# Fitting a nanobody to a putative gamma-glutamylcyclotransferase

A surface that mixes hydrocarbon with charges and exposed backbone poses a chemical problem: covering the oily groups also takes water away from their polar neighbours, which then need new partners. The target here, a putative gamma-glutamylcyclotransferase from bacterial candidate phyla, presented such a surface across its strands and adjoining loops.

Target sequence: MRGPSGNSRPCSVAGDDLLFVYGTLMRGFRLHALLEGRATYLTEATTPGLLFDLGSYPAALKSATGKIRGEVYRLADPGLWRALDSAEGSQYHREQAGIEQASGGRVGAYVYWYVGPLDGAVPIPGGDYRAHAPVRSIHHR

Starting nanobody sequence: QVQLVESGGALVQPGGSLRLSCAASGFTVNDYVMRWYRQAPGKEREWVAGMNAGSDSTSYEDSVKGRFTISRDDARNTVYLQMNSLKPEDTAVYYCNVVVEKRYWGQGTQVTVSS

Co-folded model of the target and the binder:
């Protein structure tokens, strides 16, 4: 019998090696080096949510409204998750979400969602960090 | 229209417990990140706890970690803050908060921890 949506039912396959990034991990941004040689770019994509600028890095809020633009990667090295979790910190939690690919079709991928404070945060219209922030002027998460 | 109404604030003794409620209307709480903030007299409002949409993922300010628990009741469209081992330093007006198209705040509920 099916349990609650989320993860209480058997699931034969998930995008457990897929990561959606929307900020400093994207191509051309400072933390992208964490992915180089350890993950493969797949496609541009979007996911529902709201994006904010916290000053030095962005925050994605899971939300039924809004749209966040980003990139999907397949991780070749399962150990990369530990490094990414450490780099994101305790106010970000990775959870799977539905991702709409630029090429069409929907996949599941992990997203680092922000659940911490928003004091002083500035909304990023269109959820488009690349359009919002100059390349190379973005400091580490 | 979005509204948040906090309740459950009271006078309690140190070491006591209290559960705050944030009844929401105009949106489904499970679809948004929900937060609790507090503001003590003469201090800036500070974040206390947050809970992700559609999941049990939570985060807490260091000073309340292990004592406070944020939770959600989807059937009642309500968010809770369970506060245990209360200290005089927890005395504040407590607010819930959501971002839908913009930031929304409730009017707050007063918690006083005093002998």

All structures and changes in binding described here were predicted by a computational model, not observed in experiments. Residues are numbered sequentially along each chain, without an antibody numbering scheme. Each step made one substitution in the binder's recognition loops (CDRs) and was compared with the running best.

## CDR2 and CDR1 against polar groups

The first step, Ser55→Pro in CDR2, ranked far worse than the starting design. The serine had formed a hydrogen bond with the target's Glu95, and with proline the model could not place the binder reliably. Proline has no hydrogen-bond donor and restricts the backbone, so either property may have been responsible. The starting design remained the running best.

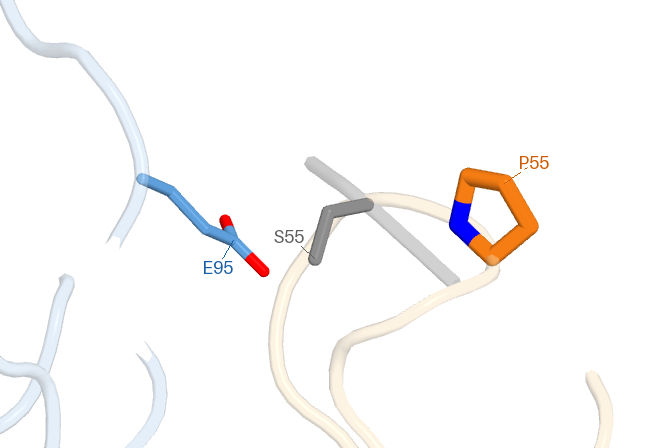
Ser55→Pro near target Glu95, with the variant laid onto the earlier pose; the old side chain is gray, the new one orange and target residues blue. Here and below, any dashes link polar atoms that lie close in one sampled model; the text follows the consensus of the predictions, so the two can differ.

Tyr32→Glu, in CDR1, ranked better and became the running best. Tyrosine had rested against the target's Ser63 and Thr65. Glutamate gave up Thr65 but stayed against Ser63 and formed a hydrogen bond with it. A carboxylate is a good acceptor, and a directed polar interaction probably suited this hydroxyl-bearing patch better than an aromatic ring did.

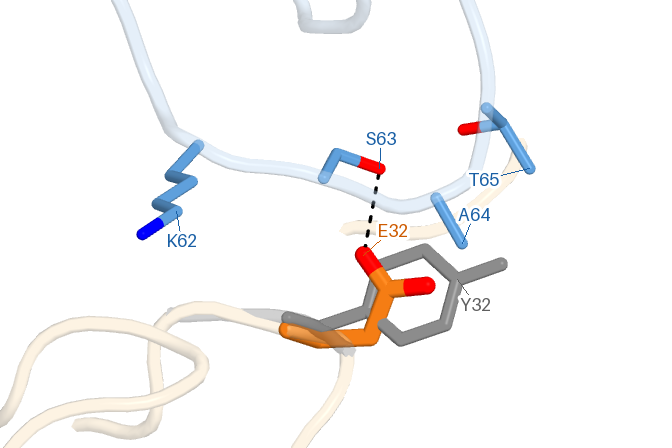
Tyr32→Glu beside target Lys62, Ser63, Ala64 and Thr65.

With Ser59→Asp in CDR2, the design was less likely to bind, by the model, and serine was retained. In the running best, its hydroxyl had bonded to the backbone of target Ser90. Aspartate only grazed the target's Ser90, Gln91, His93 and Val115, and the neighbouring binder residue, Thr58, lost its backbone hydrogen bond to His93. Charged aspartate cannot donate a hydrogen bond as serine can, and it apparently disturbed the adjacent backbone too.

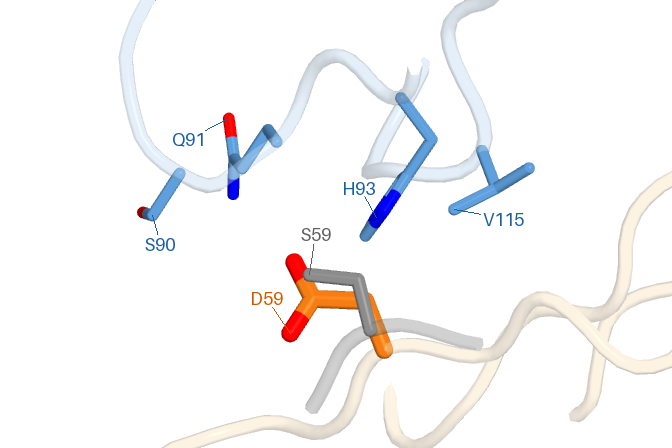
Ser59→Asp with target Ser90, Gln91, His93 and Val115.

## Around the target's hydrophobic patch

Gly50→Leu, in CDR2, ranked far worse and was dropped. Glycine had made only marginal contact with target Val115, and the leucine variant had no dependable predicted pose. A glycine beside a hydrophobic residue can look like a cavity waiting to be filled, but here the absence of a side chain may have been what let the surfaces approach.

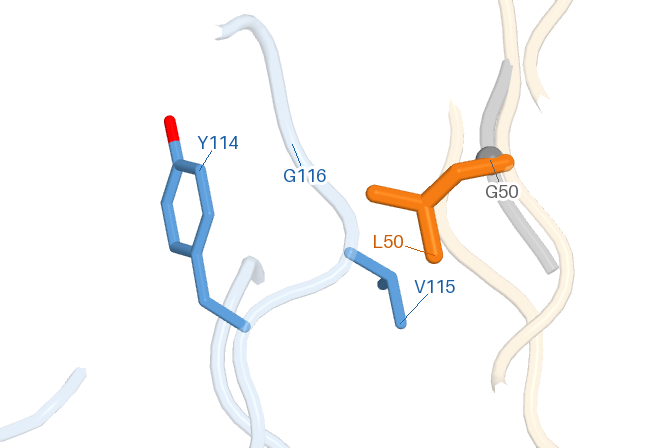
Gly50→Leu, with the variant superimposed on the earlier pose, near target Tyr114, Val115 and Gly116.

In CDR3, Val99→Leu made binding far less likely, by the model, so valine stayed. It had been nestled against the target's Phe52 and Leu61, whereas the variant yielded no trustworthy arrangement of the complex. Leucine is also nonpolar, but it is longer and branches farther from the backbone. The result suggested that shape mattered here as well as hydrophobicity.

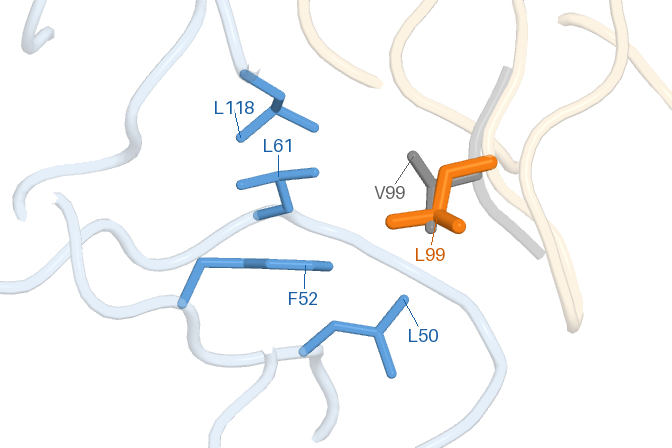
Val99→Leu with target Leu50, Phe52, Leu61 and Leu118.

The next step, Arg35→Tyr in CDR1, ranked far better and was carried forward alongside Glu32. Arginine had hydrogen-bonded to the backbone of target Gly116 and leaned on target Leu118. Tyrosine preserved those interactions while also lying against the target's Val115 and Gly116. Its ring plausibly covered this nonpolar stretch without the cost of burying a charge.

Elsewhere, binder Ser59 came to rest on Val115, binder Val99 lost contact with target Phe52, and binder Arg103 lost its hydrogen bond to the Leu118 backbone. The ranking thus rose even though some contacts were given up.

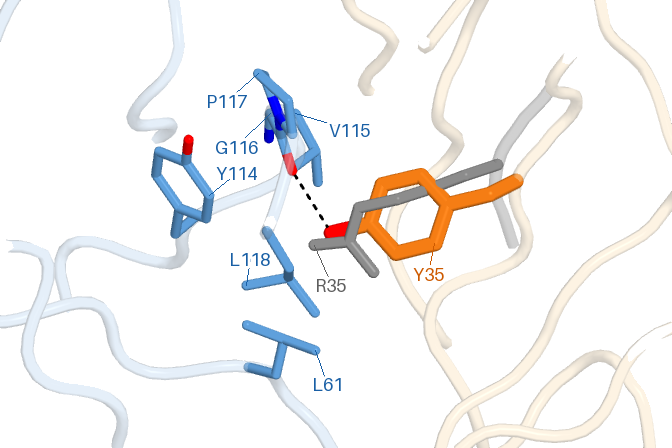
Arg35→Tyr among target Leu61 and the stretch from Tyr114 to Leu118.

## CDR2 along the strands, CDR1 at the loop

Asn52→Leu, in CDR2, left the ranking about level and was not adopted. Asparagine had hydrogen-bonded to target Glu95 and touched target Val115. Leucine could not make that bond, but it fitted against the target's Lys62, Glu95, Trp113 and Val115, while binder Val33 lost its contact with Val115. Broader packing seemed roughly to repay the losses.

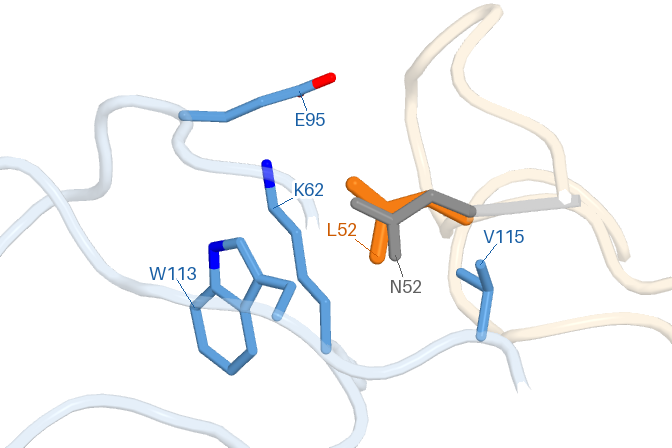
Asn52→Leu with target Lys62, Glu95, Trp113 and Val115.

Ser55→His ranked far worse, leaving the running best unchanged. The serine's hydrogen bond to target Glu95 disappeared, and histidine found no lasting partner. Binder Asp56 now lay close to Glu95, bringing like charges together, and binder Val33 parted from target Val115. Histidine and proline are very different residues, so their shared outcome pointed to the value of a small hydroxyl placed to meet the carboxylate.

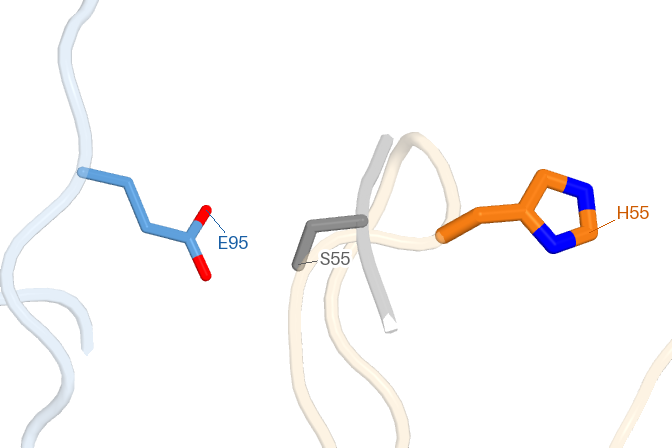
Ser55→His near target Glu95.

After Ser59→Leu, the model rated the design less likely to bind, and the substitution was discarded. Serine at this stage lay against target Val115; leucine kept that contact and reached target Gln91 as well. However, binder Val33 lost Val115, and the backbone of binder Thr58 again lost its hydrogen bond to target His93. The added nonpolar surface apparently did not compensate.

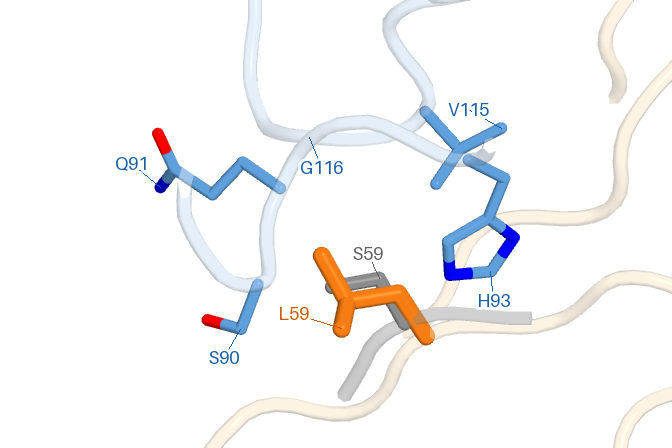
Ser59→Leu with target Ser90, Gln91, His93, Val115 and Gly116.

Asp31→Glu, in CDR1, made no appreciable difference to the ranking, and aspartate was kept. Either residue sat against target Ala64 and formed a backbone-to-backbone hydrogen bond with it. Binder Glu32 gained a bond to the Ala64 backbone, without evident benefit. Because position 31 bonded through its main chain, a slightly longer acidic side chain probably mattered little.

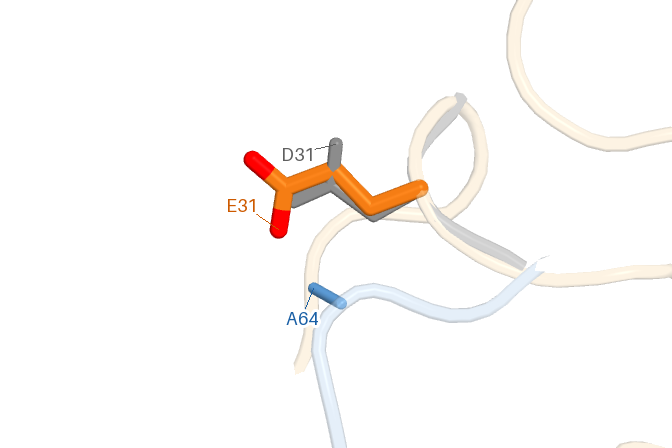
Asp31→Glu beside target Ala64.

Thr58→Ala, in CDR2, ranked better and joined Glu32 and Tyr35 in the running best. The backbone hydrogen bond to target His93 survived, and the contact changes occurred elsewhere in the binder. Framework Trp47 gained a hydrogen bond to the backbone of target Val115, Asn52 settled against target Trp113, and Ser59 came off Val115. Trimming the side chain may have let its neighbours seat more comfortably, although position 58's own contacts did not explain the gain.

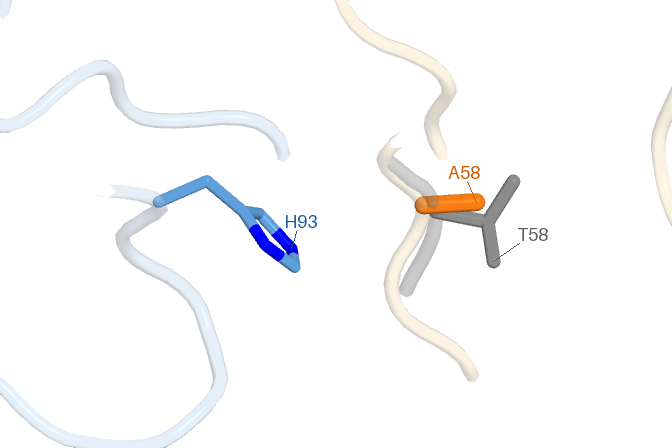
Thr58→Ala beside target His93.

## The binder residues surrounding target Val115

Asn52→Ser ranked worse and was set aside. Asparagine had combined a hydrogen bond to target Glu95 with packing against target Trp113 and Val115. The shorter serine scarcely reached these residues or target Lys62, and binder Trp47 lost its bond to the Val115 backbone. Since leucine had been tolerated earlier, adequate reach seemed more important at this position than polarity alone.

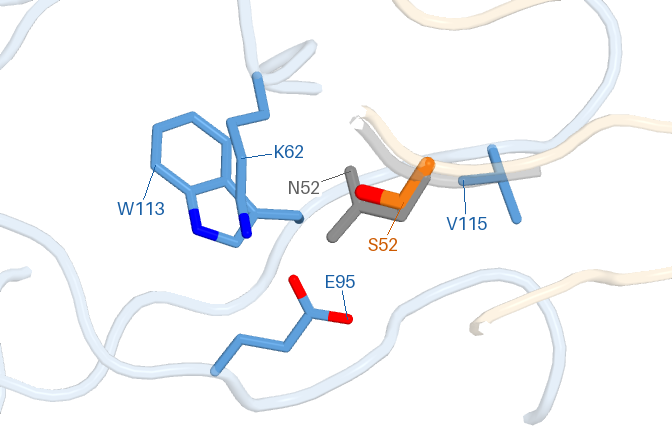
Asn52→Ser with target Lys62, Glu95, Trp113 and Val115.

Ser59→Met gave a design far less likely to bind, by the model, and was not kept. In the running best, serine now hydrogen-bonded to the target's His93 and to its Ser90 backbone. Methionine replaced these bonds with packing across target Ser90, Gln91, His93 and Val115, and binder Ala58 lost its backbone bond to His93.

Aspartate, leucine and methionine had each broken that neighbouring backbone bond. A reasonable inference was that a larger side chain at position 59, charged or not, displaced this part of CDR2.

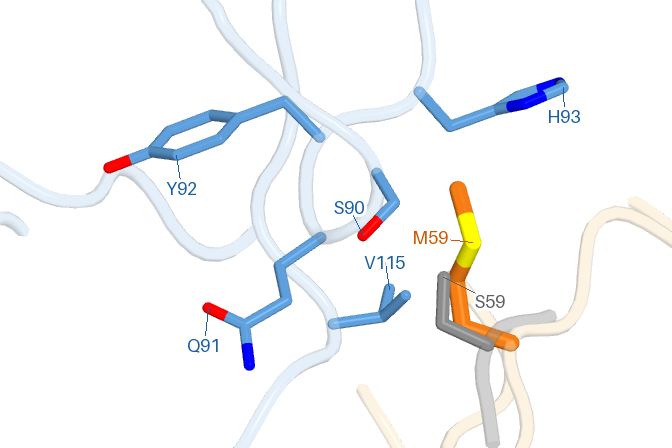
Ser59→Met with target Ser90, Gln91, Tyr92, His93 and Val115.

With Tyr35→Trp the design ranked about the same, so tyrosine remained. Both rings contacted target Leu118 and hydrogen-bonded to the backbone of target Gly116. Tryptophan exchanged tyrosine's packing against the target's Val115 and Gly116 for contact with its Leu61 and a bond to the Val115 backbone, while binder Val99 regained target Phe52. The position appeared to suit an aromatic ring carrying a hydrogen-bond donor, with some freedom in its size.

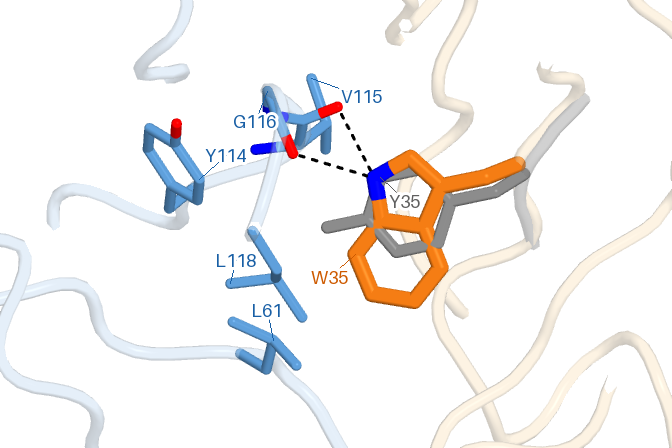
Tyr35→Trp among target Leu61, Tyr114, Val115, Gly116 and Leu118.

Asn52→Trp ranked far worse, and asparagine stayed in place. Tryptophan kept the contacts with target Trp113 and Val115, spread onto the target's Gln91, Tyr92, His93 and Tyr114, and bonded to the Trp113 backbone. Yet the hydrogen bond from position 52 to target Glu95 vanished, as did those from binder Ser55 and Ser57, and Ser57 also left His93. Leucine had given up its own bond to Glu95 while sparing those of the serines. The bulkier indole probably cost so much because it disrupted the whole polar cluster.

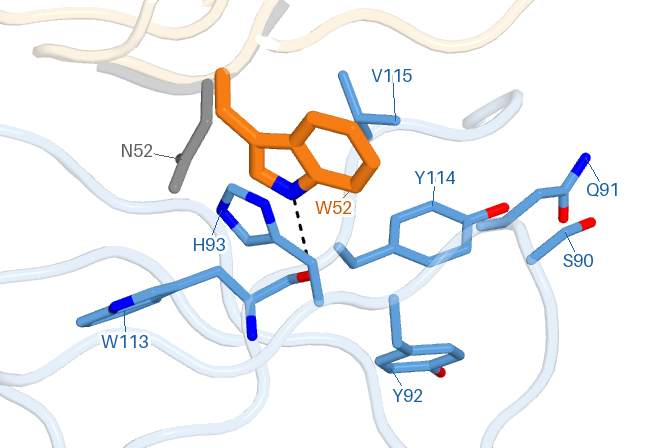
Asn52→Trp with target Ser90 to His93 and Trp113 to Val115.

Gly50→Met made the design less likely to bind, by the model, and was not carried forward. Where glycine had lightly brushed target Val115, methionine met target Lys62, and the binder shifted its pose. Binder Val33 gained contact with the target's Lys62 and Ser63, and binder Tyr35 bonded to the Lys62 backbone. In exchange, binder Asp31 lost its packing and backbone bond with target Ala64, and binder Glu32 lost its bond to Ser63. Together with the leucine result, this suggested that the original pose had no room for a large side chain at position 50.

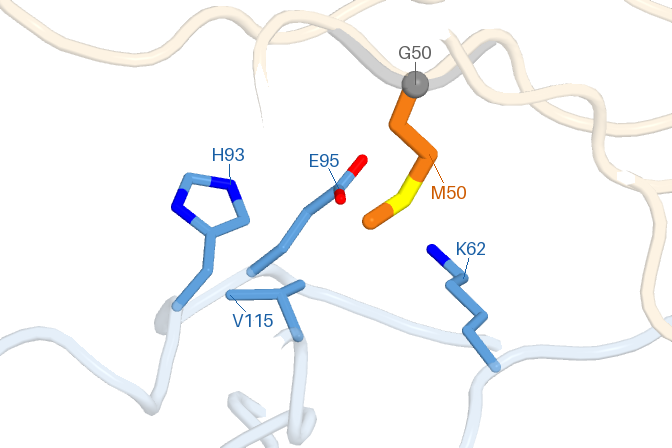
Gly50→Met, with the old binder laid onto the new pose, near target Lys62, His93, Glu95 and Val115.

## The interface as a whole

The best design overall carried Tyr32→Glu, Arg35→Tyr and Thr58→Ala. It ranked far better than the starting nanobody, and its interface was predicted with confidence.

Final nanobody sequence: QVQLVESGGALVQPGGSLRLSCAASGFTVNDEVMYWYRQAPGKEREWVAGMNAGSDSASYEDSVKGRFTISRDDARNTVYLQMNSLKPEDTAVYYCNVVVEKRYWGQGTQVTVSS

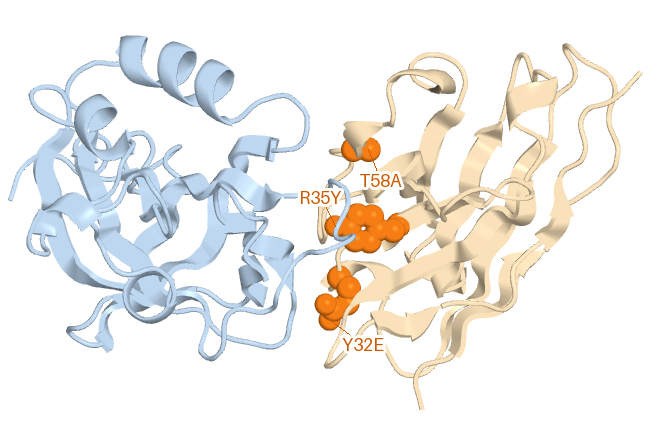
The whole final complex, with the target pale blue, the binder pale orange and the side chains that differ from the start as orange spheres.

Against the target's stretch from Val115 to Leu118, the predictions favored aromatic side chains able to hydrogen-bond to backbone. Tyrosine at binder position 35 gave the largest predicted gain, tryptophan served about equally well, and framework Tyr37 and Trp47 bonded to the same stretch. Nearby, the binder's compact Val33 and Val99 covered target Leu61 and its hydrophobic neighbours.

On the polar side, the predictions favored small hydrogen-bonding residues in CDR2: Ser55, accompanied by Ser57, at target Glu95, and Ser59 at target Ser90 and His93. Binder position 52 did best with a medium-sized residue, asparagine or leucine, and position 58 with alanine, its backbone bonded to His93. In CDR1, glutamate at 32 was preferred to tyrosine opposite target Ser63, while position 31 accepted either acidic residue.

The changes to avoid, by the model, were large side chains in place of binder Gly50, leucine at 99, proline or histidine at 55, larger residues at 59, and either serine or tryptophan at 52. Extra packing was disfavored wherever it cost the serines their bonds to target Glu95 or the binder backbone its bond to target His93.